# Reading a minibinder's interface with ferredoxin

The surface this binder covers on Gloeobacter ferredoxin is largely helical, with exposed hydrophobic side chains lying among histidines and acidic residues. The binder, 63 residues long, meets it mainly with two helices.

Target sequence: MDGSQPAGSVQDQMWRCIDLCLSAHHMCLATAMHRIELGGEAADLAQVRLLLDCAELCQTHANLMSRQSEFHVRVSPLCAEACNRAATACEMLKDDPQAQACAKACRLASESCEKMTYAGSALGATA

Starting binder: MSRAEMAAENVKWLERIYRKHGINNPRLRRIILAIATQMYPTRDLLSPEERAEFERFYEELLR

Predicted structure:
């Protein structure tokens, strides 16, 4: 038997995911505002919509995890997908440091959301 | 930067964008309202004065 402690395993992972999702949420909102400010009436509204969708899913996922809603496992993969798409779009904006920081926040959130998806699947073995 | 500092900065940024671009542009105004709506649940991160100002701004967007 290994002597490793399981302390904070799933719960610590969940708190980290909440924090990363809320950070990605704020970064996506800031980046959407940045793109609107740069583009004015010519702003790429599809890109802005993607960022707003990602921000909303991140907030929703964080809220569901915070109250231990059974629905968080179904939202995790959708949140991860939205974060990956937002990150890809932001990475293409190579001359925009705001967008590059957003991409990093979204990639971290996506990785954490994917882990929450897997943890939920593994826990289903007890049912 | 803390989430409270980001929230305060984002609200000021959104209002600036509205004043510069959104007053006479209905499409941008709708997008600005959508952004503000996502900020609204976390308005408790703001100081009382910042929160009151944000709430007045939000009401203006809803008109």
């Amino acid at each position: 038997m290994d002597g490793s402690q399981p302390a904070g395993s799933v719960q610590d992972q969940m708190w980290r995911c909440i924090d990363l999702c809320l950070s990605a949420h704020h970064m996506c909102l800031a980046t959407a505002m940045h793109r609107i400010e740069l583009g004015g009436e010519a702003a790429d509204l599809a890109q802005v919509r993607l960022l707003l969708d990602c921000a909303e899913l991140c907030q929703t996922h964080a809220n569901l995890m915070s109250r231990q809603s059974e629905f968080h496992v179904r939202v995790s993969p959708l949140c991860a997908e939205a974060c990956n798409r937002a990150a890809t779009a932001c990475e293409m904006l190579k001359d925009d440091p705001q967008a590059q920081a957003c991409a990093k926040a979204c990639r971290l959130a996506s990785e954490s959301c994917e882990k929450m998806t897997y943890a939920g699947s593994a826990l289903g073995a007890t049912a | 930067m803390s989430r409270a500092e980001m929230a305060a900065e984002n609200v000021k940024w959104l209002e600036r964008i509205y004043r510069k671009h959104g007053i006479n542009n209905p499409r941008l105004r709708r997008i600005i309202l959508a952004i503000a709506t996502q900020m609204y649940p976390t308005r408790d991160l703001l100081s009382p004065e910042e929160r009151a100002e944000f709430e007045r701004f939000y009401e203006e967007l809803l008109r």

Every structure and every effect on binding here is computed, not measured. Each variant is compared with its parent, the best design so far, and substitutions are always in the binder.

## 1. A34L/L45F

Binder Ala34, in helix 2, grazes target Leu52, and binder Leu45, in a loop, grazes target His26. Is predicted binding worse or better with A34L/L45F?

Much worse, and the model cannot place the binder reliably. Added bulk may crowd the interface, though either substitution could be responsible.

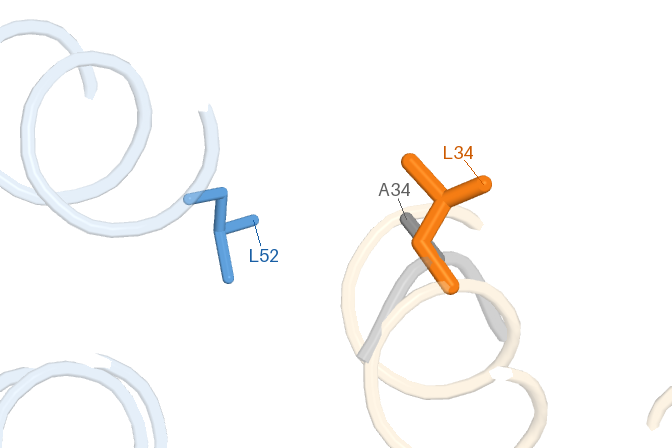
A34L beside target Leu52, with the old side chain gray, the new one orange and target residues blue. Here and below, any dashes link polar atoms that lie close in one sampled model; the description keeps to bonds found in a majority of the models.

## 2. I17S/I35V

Ile17 in helix 1 rests on target Met33 and Glu37, and Ile35 in helix 2 on Met33 and Leu52. Does I17S/I35V affect how the binder binds?

It seems to: predicted binding weakens sharply, with no dependable pose. Both substitutions remove hydrophobic surface around target Met33, a plausible shared cause.

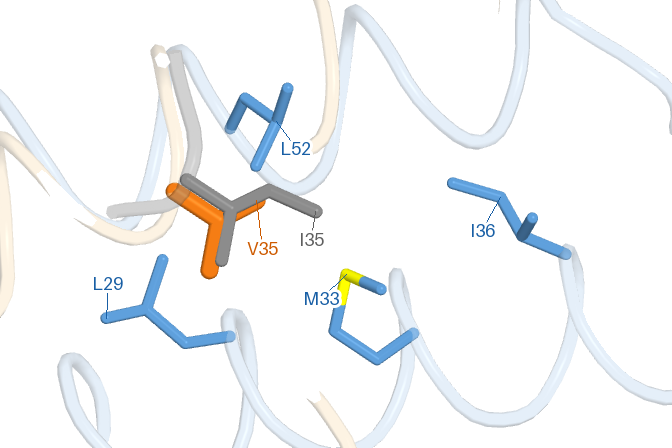
I35V with target Leu29, Met33, Ile36 and Leu52.

## 3. L14M/A34P

Leu14 in helix 1 lies against target Met33, while Ala34 just reaches target Leu52. True or false: L14M/A34P and the parent are predicted to bind about equally?

False; the variant fares worse. Met14 still meets target Met33, but Pro34 has no steady contact. Binder Met6 and Ile17 gain target Ser23 and Ile36 respectively, while binder Met39 loses target Leu29. Proline may distort helix 2, although its effect is not isolated.

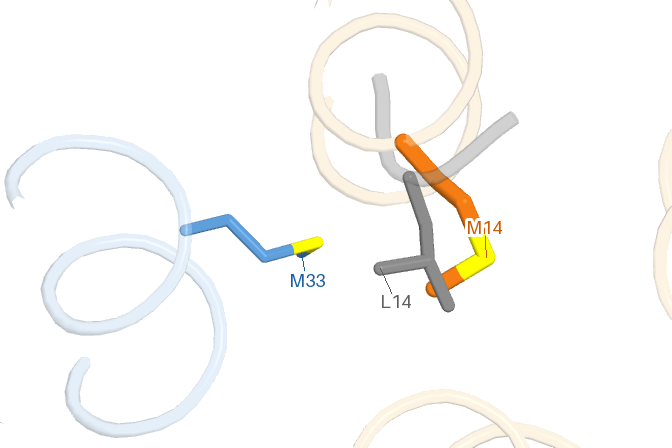
L14M beside target Met33.

## 4. A7G

Ala7 in helix 1 brushes target His26. What does A7G do to predicted target engagement?

It probably weakens it. Gly7 makes no steady contact, binder Met6 loses target His26, and binder Asn25 loses its hydrogen bond to target Glu41. Glycine's flexibility may loosen the helix.

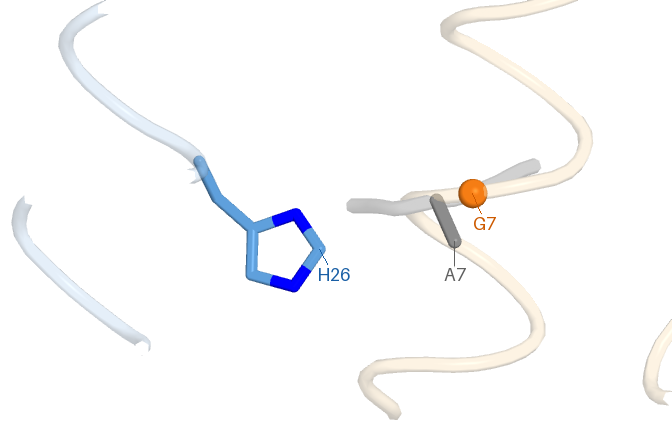
A7G beside target His26.

## 5. M39A

Met39 in helix 2 covers target Leu29 and Met33. Is modelled binding worse or better with M39A?

Far worse, and the binder's position becomes uncertain. Alanine is probably too short to cover these two hydrophobic residues.

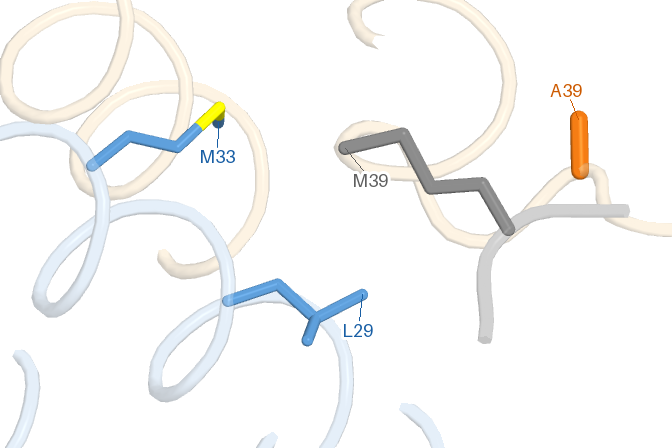
M39A, laid onto the parent's pose, with target Leu29 and Met33.

## 6. A7L/N25R

Ala7 lightly contacts target His26, and Asn25, in a loop, hydrogen-bonds to target Glu41. Does A7L/N25R affect predicted binding?

It doesn't appear to, so the parent stays. Leu7 finds no steady partner, while Arg25 lies against target Glu41 and forms a salt bridge. An exposed charge pair may be worth little more than the hydrogen bond it replaces.

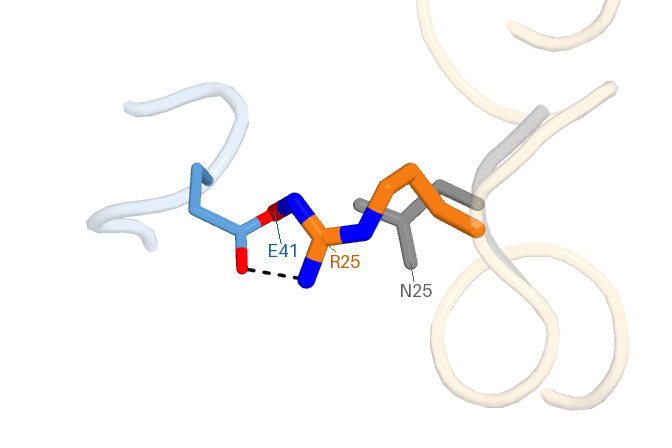
N25R beside target Glu41.

## 7. I31H

Ile31 in helix 2 nestles against target Ile36 and Leu45. True or false: I31H and the parent have about equal predicted binding?

False; the variant is far worse and has no trustworthy pose. A flat, polar ring probably fits this aliphatic patch poorly.

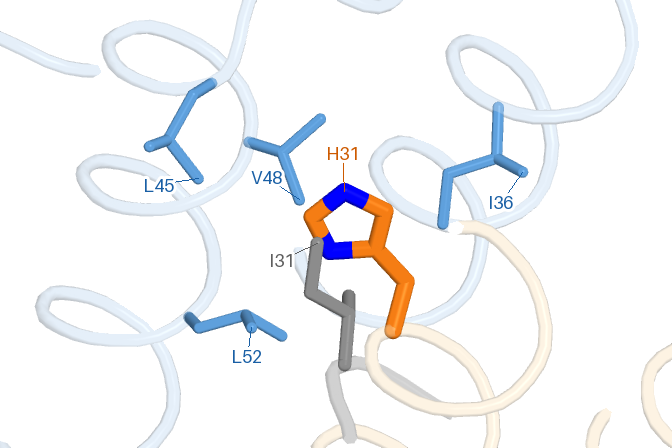
I31H with target Ile36, Leu45, Val48 and Leu52.

## 8. I31M/M39Q

Ile31 contacts target Ile36 and Leu45, and Met39 contacts target Leu29 and Met33. What should I31M/M39Q do to target engagement?

Predicted engagement falls steeply, and no pose is convincing. Glutamine has roughly methionine's length but a polar tip, which may suit this hydrophobic surface badly. The loss of branching at position 31 could also contribute.

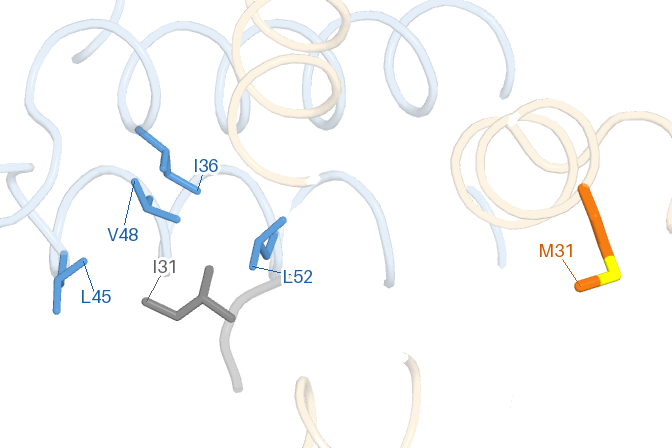
I31M, laid onto the parent's pose, with target Ile36, Leu45, Val48 and Leu52.

## 9. L14K

Leu14 sits against target Met33. Is computed binding worse or better with L14K?

Much worse, with no reliable placement. Lysine probably brings a charge into a sheltered hydrophobic spot where nothing compensates for it.

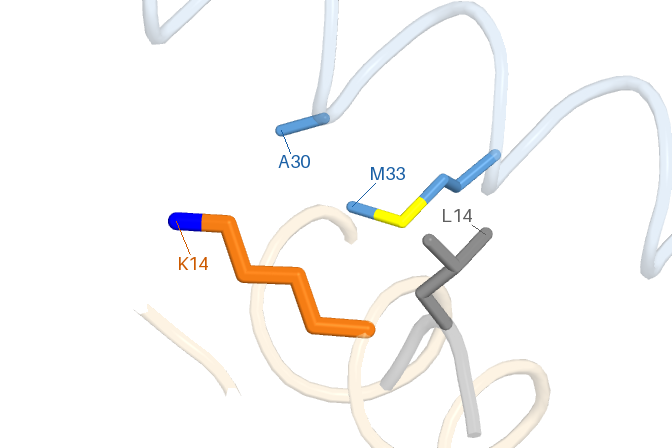
L14K, laid onto the parent's pose, with target Ala30 and Met33.

## 10. H21K

His21 in helix 1 only skims target Glu37. Does H21K affect how the binder binds?

It seems to: predicted binding improves greatly, and this variant becomes the parent. Lys21 hydrogen-bonds to the backbone of target Glu37, although binder Asn25 loses its bond to target Glu41 and binder Ile31 draws away from target Leu45. Lysine's reach and charge may suit this acidic edge.

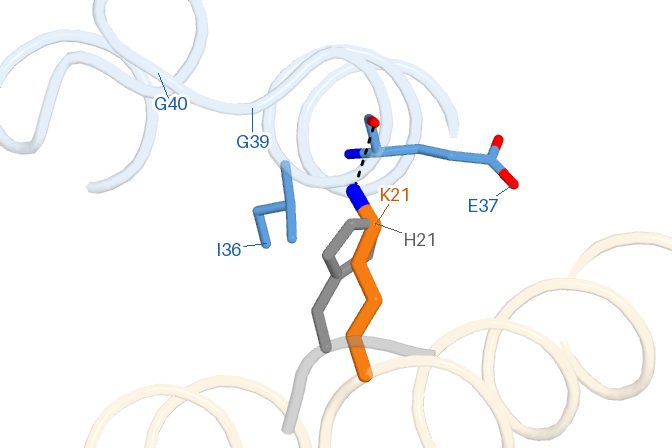
H21K with target Ile36, Glu37, Gly39 and Gly40.

## 11. M6A/Q38Y

Met6 in helix 1 now lies across target Ser23, His26 and Met27. Gln38 in helix 2 meets target Leu29 and Glu56 and hydrogen-bonds to the backbone of Leu52 and Glu56. True or false: M6A/Q38Y is predicted to bind about as well as the parent?

False; it is far worse, and its pose is unresolved. Alanine gives up reach, and tyrosine probably cannot reproduce the amide's hydrogen bonds, but their effects cannot be separated.

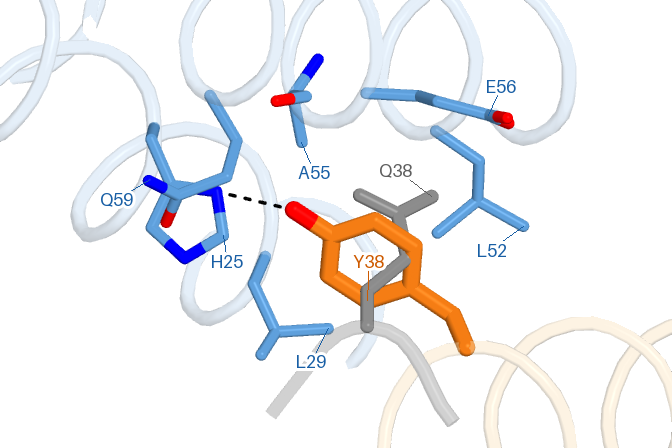
Q38Y with target His25, Leu29, Leu52, Ala55, Glu56 and Gln59.

## 12. L28T/I35L

In helix 2, Leu28 brushes target Ile36, and Ile35 presses on target Met33 and Leu52. What does the model predict for engagement with L28T/I35L?

Probably much weaker engagement. Yet Thr28 still brushes Ile36, Leu35 keeps both partners and adds target Leu29, and binder Lys21 settles against target Glu37. The contacts do not explain the loss.

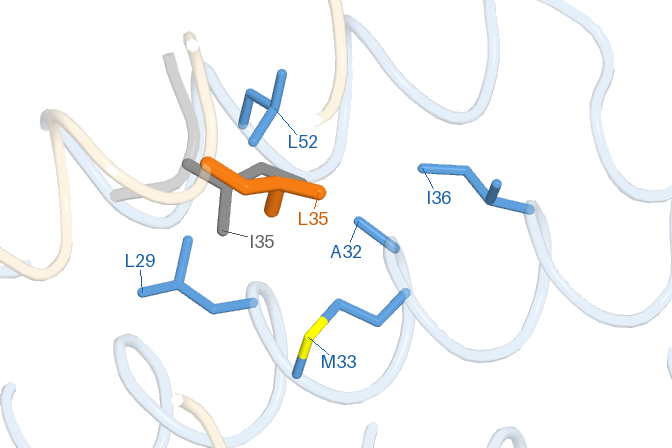
I35L with target Leu29, Ala32, Met33, Ile36 and Leu52.

## 13. K21N/I31M

Lys21 hydrogen-bonds to the backbone of target Glu37, and Ile31 now only grazes target Ile36 and Val48. Is predicted binding worse or better with K21N/I31M?

Far worse. Asn21 has no steady contact, Met31 leans on target Val48, and binder Asn10 loses a hydrogen bond to the backbone of target His26. Methionine may shift how the binder sits, but this pair alone cannot assign the loss.

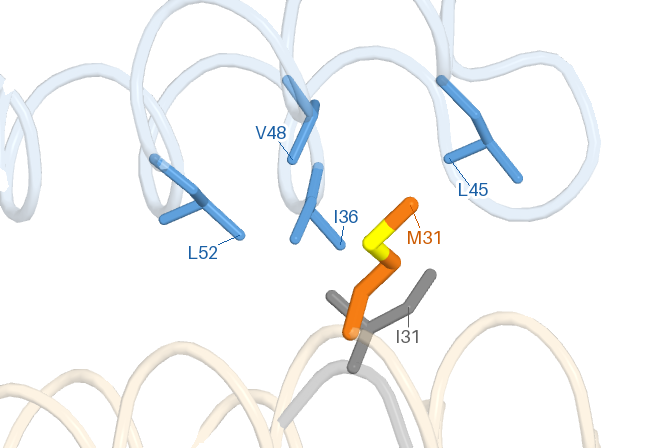
I31M with target Ile36, Leu45, Val48 and Leu52.

## 14. W13S

Trp13 in helix 1 spreads over target Ala30, Met33 and His34 and hydrogen-bonds to Glu37. Does W13S affect how the binder binds?

It seems to: predicted binding improves, making this the parent. Ser13 touches only target Met33, but binder Arg16 regains a salt bridge with target Glu37 that the starting design has, and binder Leu28 closes on target Ile36. Removing the large ring may let its neighbors approach more closely.

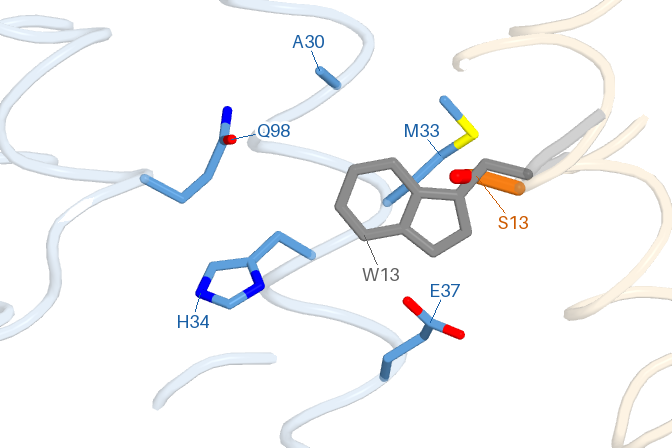
W13S with target Ala30, Met33, His34, Glu37 and Gln98.

## 15. L45T

The binder's loop residue Leu45 makes only glancing contact with target His26. True or false: L45T and the parent have about equal modelled binding?

False; the variant is much worse. Thr45 has no steady contact, and binder Lys21 gains one with target Glu37. These small shifts do not account for the drop; perhaps leucine supports the binder's own fold.

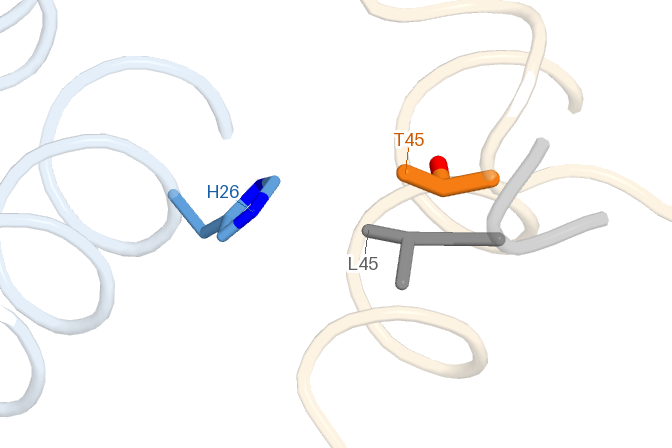
L45T beside target His26.

## 16. R3H/T42N

Arg3 in helix 1 forms a salt bridge with target Asp19 and rests on Leu22 and His26. Thr42, in a loop, skims target His26 and Gln59. What should R3H/T42N do to target engagement?

Predicted engagement strengthens, and the variant becomes the parent. His3 lies against target Asp19, Leu22 and His26, hydrogen-bonding to Ser23 and to both the side chain and backbone of Asp19. Asn42 hydrogen-bonds to target Gln59. Either set of new bonds, or both, could explain the gain.

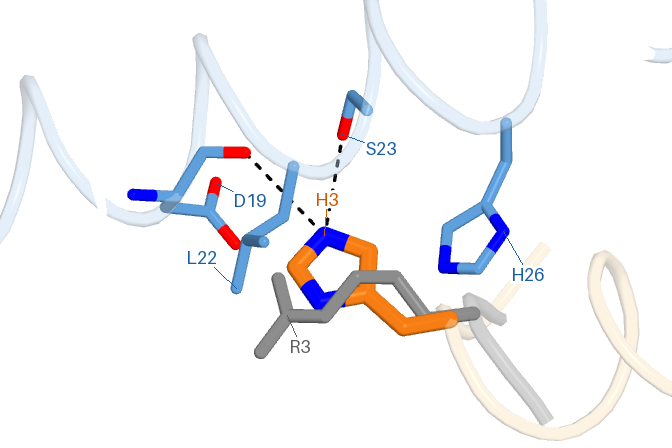
R3H with target Asp19, Leu22, Ser23 and His26.

## 17. K21N

Lys21 now hydrogen-bonds to the backbone of target Ile36 and Glu37. Is predicted binding worse or better with K21N?

Neither; it is about unchanged, and the parent stays. Asn21 makes no steady contact, so lysine's bonds seem dispensable here, and the earlier gain may partly reflect removing histidine. This also points to I31M as the problem in variant 13, though the parents differ.

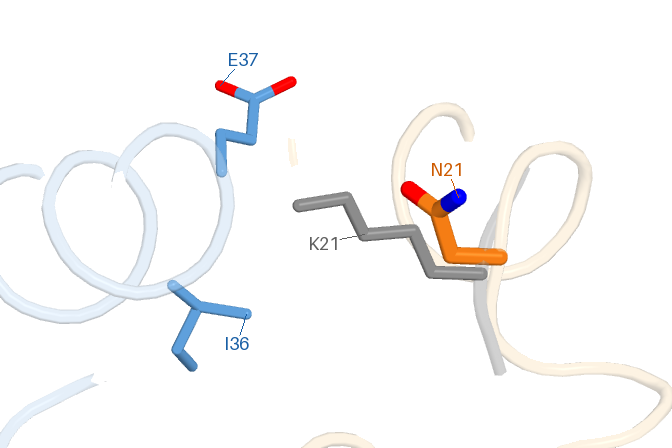
K21N with target Ile36 and Glu37.

## What this target wants from a binder

The best design is variant 16, carrying R3H/W13S/H21K/T42N. Its predicted binding is far better than the starting binder's, and its interface is modelled with confidence.

Final binder: MSHAEMAAENVKSLERIYRKKGINNPRLRRIILAIATQMYPNRDLLSPEERAEFERFYEELLR

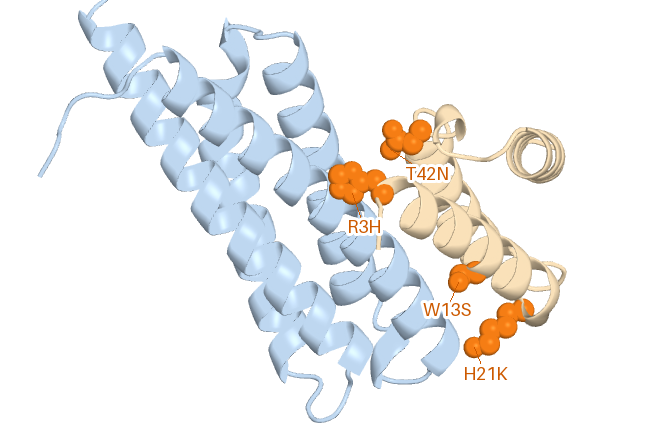
The whole final complex, with the target pale blue, the binder pale orange and side chains that differ from the start as orange spheres.

The predictions favor hydrophobic cover over target Leu29, Met33, Ile36 and Leu52. Binder Leu14 and Met39 supply it, along with Ile17 and Ile35, which are changed only in pairs. Binder Ile31 and Leu45 are also worth keeping despite their light contacts.

Around that center, the favored design has a small residue at binder position 13, Arg16 paired with target Glu37, and lysine at 21, where asparagine also serves. His3 and Asn42, supported as a pair, hydrogen-bond to target Asp19, Ser23 and Gln59. Binder Met6 keeps its long side chain over target His26, and Gln38 its amide against the target backbone, though neither is tested alone.

The predictions argue against charge at binder position 14, a polar ring at 31, a short side chain at 39, threonine at 45, glycine at 7 and, less certainly, proline at 34. Extra contacts alone are no guarantee of better predicted binding.